The target is an Asp23/Gls24 family envelope stress response protein from Saccharopolyspora.

Target sequence: MPEQPSASELSDRVLAHPSVVRLHGGAFGEITSLFPGYRVVGVRWPDDETVEIGVVLRLDQPVRTTVAELRDALTEELVGDIRVDVQVSDVETADDSPESA

Starting minibinder sequence: SDEDENARVLRIKEVLREVAEEYRDERGTEETQNEIVEALREKVGVEVELVSAREIREDEEDRVGLEFRIPLPENNYFYYYFILKR

Every structure and binding outcome here is a computed prediction, untested by experiment.

What does K43->R/R54->E/Y79->H do to the binder's predicted binding? It impairs it severely. Binder position 43 has no steady contact with the target either way, and H79 keeps the tyrosine's contact with target Q87 and its backbone hydrogen bond to V88. However, R54 in the first strand lies against target F28, which glutamate scarcely reaches, and binder E67 loses its hydrogen bond to Q87. The charge reversal at 54 is a plausible cause, though it is not tested alone. The starting design remains the current lead.

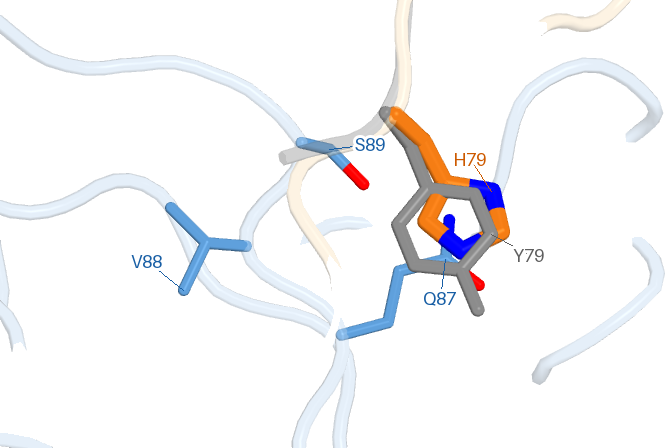
Y79->H beside target Q87, V88 and S89, with the old side chain gray, the new one orange and target residues blue. Throughout, dashed lines are the polar contacts of just the one model drawn; the discussion ignores those that don't recur across predictions.

Is a colleague right to think that R54->Y/E74->I is predicted to bind more poorly than the current lead? Yes, far more poorly. The model finds no reliable placement for this candidate, so its new contacts are unknown. In the lead, the binder's loop residue E74 forms a salt bridge with target R64, which isoleucine cannot do. That loss may matter, but so may replacing the flexible arginine against target F28 with a rigid ring.

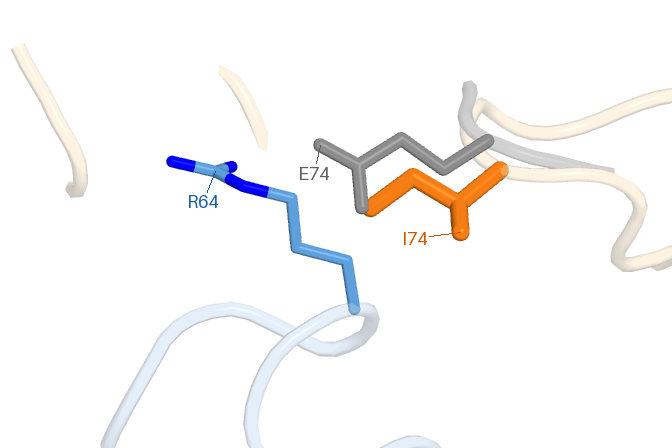
E74->I near target R64.

How would you judge R54->E/N76->L: does predicted binding drop? Yes, it drops sharply, and the complex becomes too uncertain to read. Binder N76, in the third strand, touches V67 on a target helix, so leucine might seem a natural partner. Any benefit is hidden in a candidate that again puts an acid beside target F28. R54->E is common to two large losses, which strengthens the suspicion without clearing the leucine.

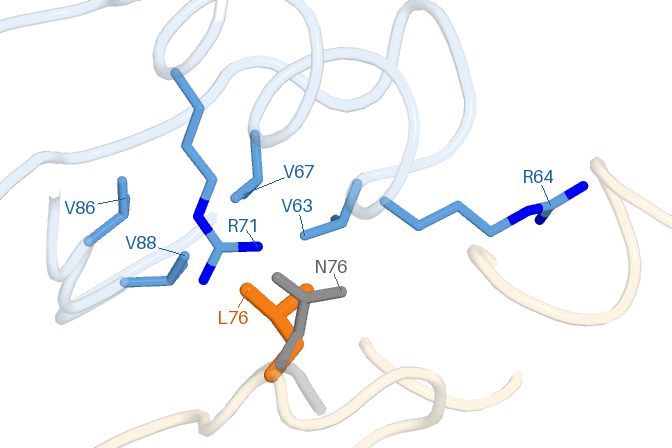
N76->L among target V63, R64, V67 and V88.

Does predicted binding survive D2->A/Y79->H intact? Yes, and it improves. In the binder's first helix, A2 still touches target P62 but gives up the aspartate's salt bridge to R64. That bridge may be dispensable because binder E5 and E74 also pair with this arginine. H79 retains the contact with target Q87 and the backbone bond to V88. The contacts do not explain the gain, though histidine now looks an unlikely cause of the first candidate's loss. Both mutations enter the current lead.

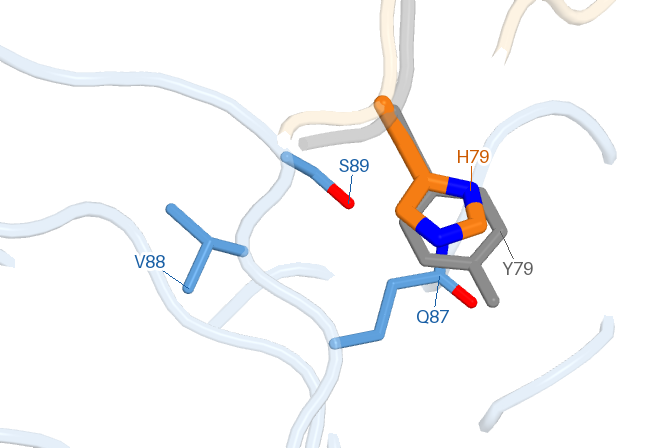
Y79->H alongside target Q87, V88 and S89.

What effect does E47->D/N76->D/H79->Y have on predicted binding? It greatly impairs it, leaving no trustworthy bound arrangement. Binder E47 sits in a loop without steady target contact, and position 79 merely returns to tyrosine. N76 now rests against target R64, so aspartate might seem to offer a salt bridge. Yet a charge can be costly to enclose in an interface, and aspartate is poorly suited to strands. Either could contribute, as could the accompanying mutations.

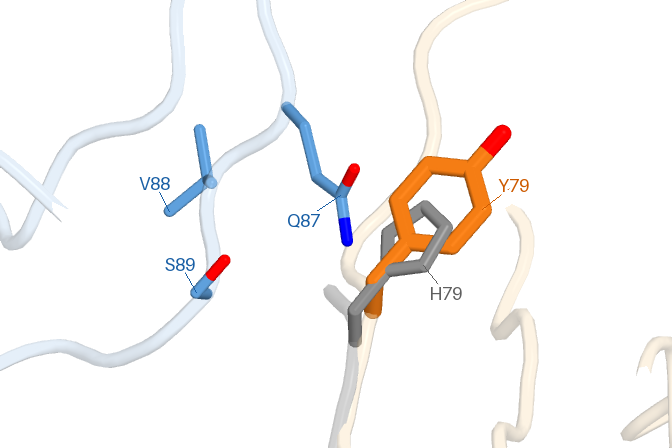
H79->Y next to target Q87, V88 and S89.

Would you agree that E5->W/V9->Y/L72->F should bind more poorly than the current lead? Yes, the prediction is much worse, with no dependable docking. In the lead, binder E5 pairs with target R64, V9 meets V91, and L72, in the second strand, meets V63. All three become bulky aromatics. This removes a complementary charge and may crowd places where smaller aliphatic side chains already fit.

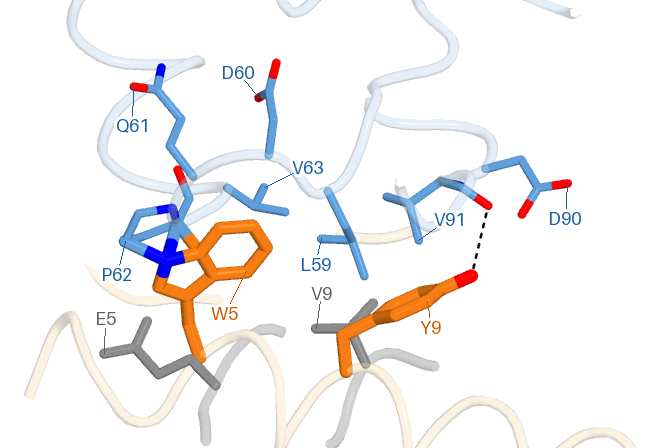
V9->Y and E5->W near target L59, P62, V63 and V91.

With R54->W/E67->F, does predicted binding fall? Yes, steeply, and the model cannot settle how the proteins meet. Binder R54 and E67 face the target loop containing A27 and F28. E67, in the second strand, also hydrogen-bonds to target Q87 and lies near the like-charged E30. Phenylalanine would remove that possible repulsion, but the hydrogen bond too. Two large rings may be more than this loop accommodates.

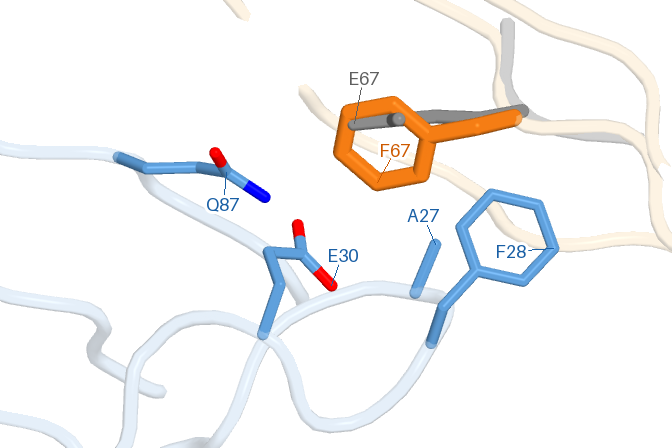
E67->F, overlaid on the earlier design's pose, with target A27, F28, E30 and Q87.

Does predicted binding come through E5->Y/R54->I unharmed? No, it weakens greatly, and no credible complex emerges. Tyrosine cannot reproduce the salt bridge from binder E5 to target R64. Isoleucine suits a strand, but it is shorter than arginine and branches near the backbone, so it may meet target F28 differently. Either mutation could account for the loss.

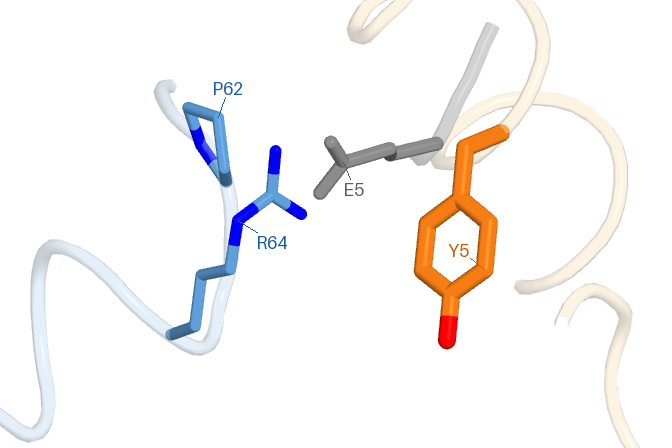
E5->Y near target P62 and R64.

What happens to predicted binding with E5->L/V9->H? It is badly impaired, and the binder's placement is again uncertain. Leucine favors helices but offers target R64 no charge, while histidine brings a polar ring to where binder V9 meets the hydrophobic V91 of the target. Every replacement of E5 so far accompanies a large loss, suggesting that its acid matters, although it never changes alone.

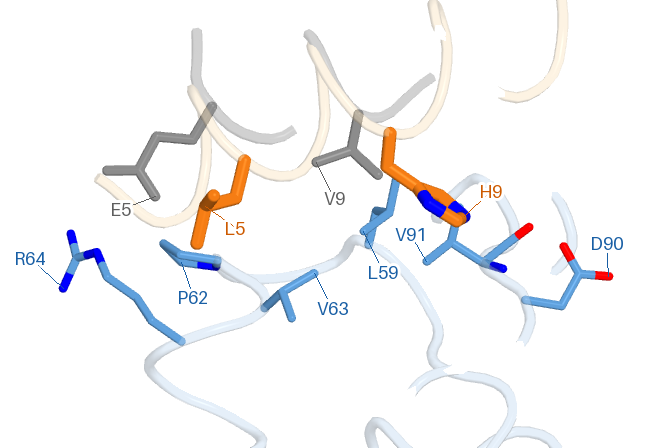
V9->H and E5->L, superimposed on the earlier design's pose, near target L59, R64 and V91.

Is my colleague correct that N6->Y/L72->V/H79->L has poorer predicted binding than the current lead? Yes, by a wide margin, and its geometry cannot be trusted. Binder N6, on the first helix, hydrogen-bonds to the target backbone at L59 and Q61, a job its compact amide suits and tyrosine is unlikely to copy. Valine at 72 may also fall short of target V63. Leucine at 79 could still make the backbone bond to target V88, but might change the fit against Q87.

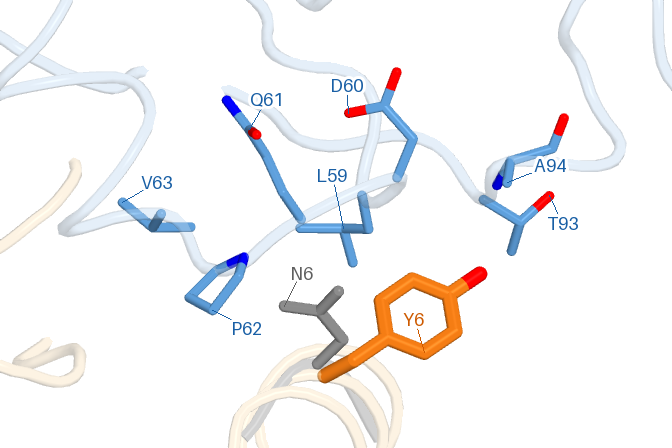
N6->Y, placed on the earlier design's pose, beside target L59, D60, Q61 and P62.

What is your verdict on N6->S/E67->A: does predicted binding decline? Yes, it declines heavily. Binder S6 still touches target L59 but loses the hydrogen bonds to the L59 and Q61 backbone, presumably because serine is too short. A67 touches target F28 instead of A27, shedding both the bond to Q87 and the charge near E30. Binder H79 gains contact with target V88, evidently without making up the difference. The current lead stands.

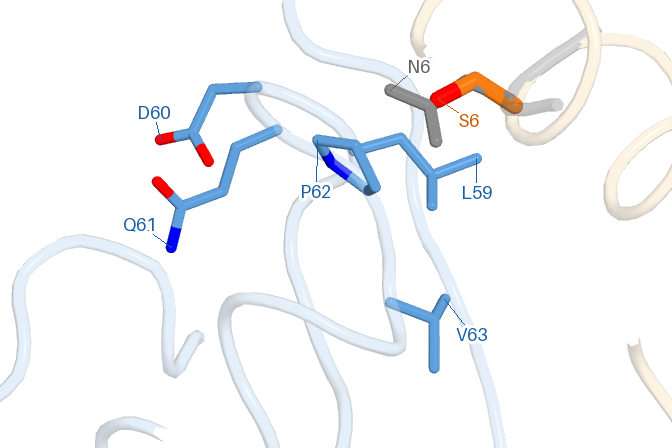
N6->S beside target L59, Q61 and P62.

Is predicted binding preserved after S52->A/F78->L? Yes, and it strengthens. Position 52, in the binder's first strand, touches target F28 as either residue, and a methyl group may suit that ring better than a hydroxyl. In the third strand, L78 keeps the phenylalanine's contact with target D90 but loses the one with V91. The improvement thus comes without added contacts, and neither mutation can claim it alone. Both carry forward in the current lead.

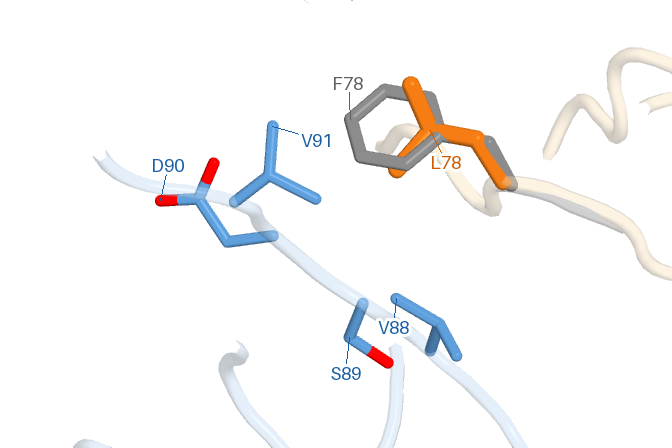
F78->L opposite target V88, D90 and V91.

How does G45->D/E67->A/K85->R affect predicted binding? It leaves it about unchanged. Binder positions 45 and 85 make no steady target contact before or after. A67 keeps touching target F28 while losing A27 and the like-charge pairing with E30, and binder H79 again picks up target V88. Since alanine at 67 is tolerated here, N6->S becomes the likelier cause of the loss when those two were combined. None of these mutations is kept.

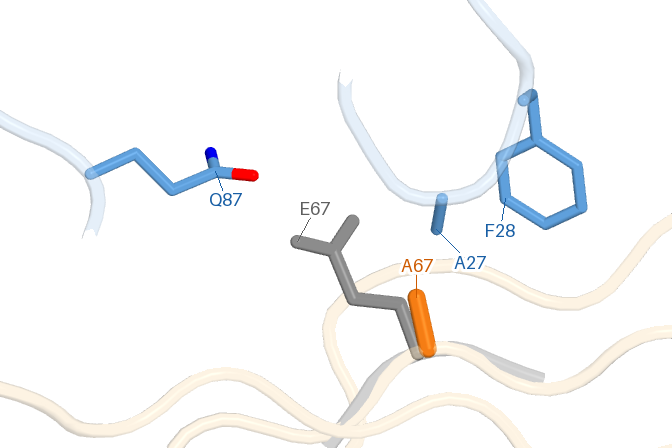
E67->A near target A27, F28 and Q87.

Is it true that R27->P/I83->S/R86->A is expected to bind more poorly than the current lead? No, it is predicted to bind more strongly. Binder positions 27 and 86 lie in loops and 83 in the third strand, and none steadily touches the target in either form. Proline might stiffen its loop, and removing arginines makes the binder more negative, but the contacts offer no explanation. This candidate becomes the current lead.

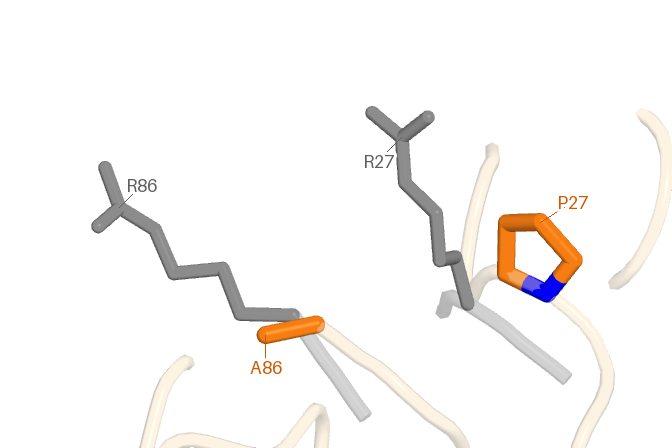
R27->P and R86->A on the binder, with no target residue close enough to be drawn.

Weighing E5->Q/Y77->L/L78->I, would you say predicted binding drops? Yes, it drops a long way. Glutamine has nearly the shape of binder E5 but no charge, and it loses the salt bridge and only grazes target R64. Binder position 77 just brushes target V88 as either residue. I78 leaves target D90 and hardly reaches V88, while binder L72 loses target V63. The result fits a need for the acid at 5, though the altered strand contacts may share the blame.

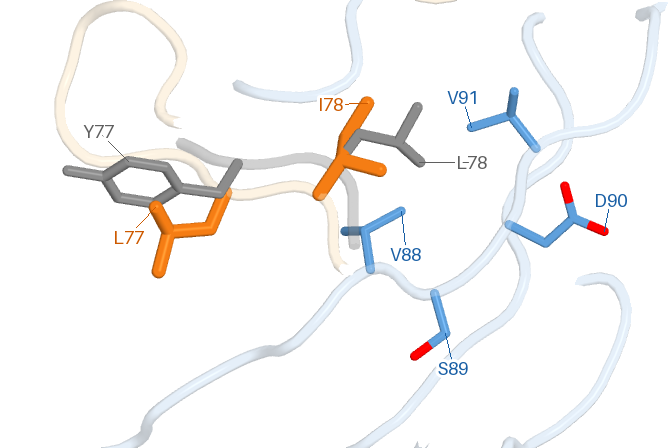
L78->I and Y77->L across from target V88, S89, D90 and V91.

Does predicted binding withstand R54->L/Y81->F? Yes, it stays about level. Binder L54 still lies against target F28, and F81, in the third strand, keeps the contacts with target A27 and F28, although binder E5 no longer nestles against target R64. Neither the charge at 54 nor the hydroxyl at 81 therefore seems essential. Leucine may supply the nonpolar surface that arginine's long stem provides. The current lead is retained.

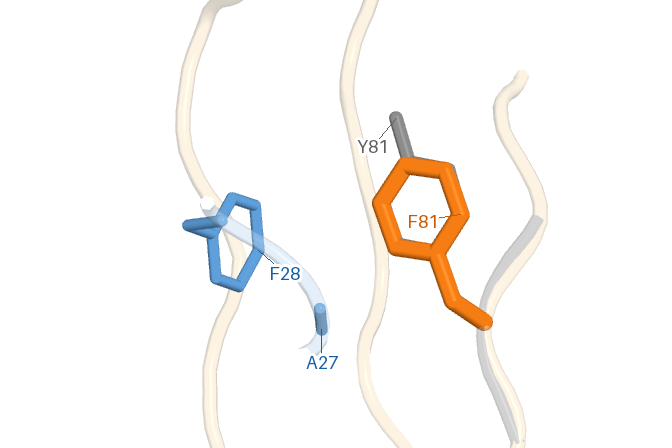
Y81->F against target A27 and F28.

The best design overall carries D2->A/R27->P/S52->A/F78->L/Y79->H/I83->S/R86->A. It is predicted to bind far better than the starting design, with a confidently modelled interface.

Final sequence: SAEDENARVLRIKEVLREVAEEYRDEPGTEETQNEIVEALREKVGVEVELVAAREIREDEEDRVGLEFRIPLPENNYLHYYFSLKA

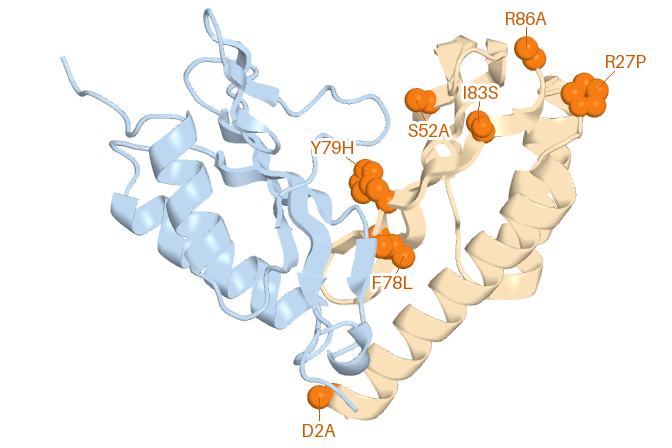
The final complex, with the target pale blue, the binder pale orange and side chains that differ from the start shown as orange spheres.

So what does this target want from a binder? Along the first helix, the predictions favor an acid at 5 for target R64, asparagine at 6 for the L59 and Q61 backbone, and aliphatic residues at 9 and 10 against L59, V91 and T93. Binder K13, never varied, pairs with target D90 and bonds to the V91 backbone. Binder E74 and N76 also attend target R64, while L72 covers V63, and alanine suffices at 2.

In the third strand, the predictions favor leucine at 78 and histidine at 79, whose backbone pairs with target V88. Around target F28 they favor nonpolar surface: alanine at 52, arginine or leucine at 54, isoleucine at 56 and an aromatic ring at 81. Position 67 accepts glutamate or alanine.

They disfavor losing the acids at 5 or 74, replacing N6 or N76, putting glutamate at 54, and adding bulky aromatics at 5, 6, 9, 54, 67 or 72. Because mutations always came in combination, each of these preferences remains an inference.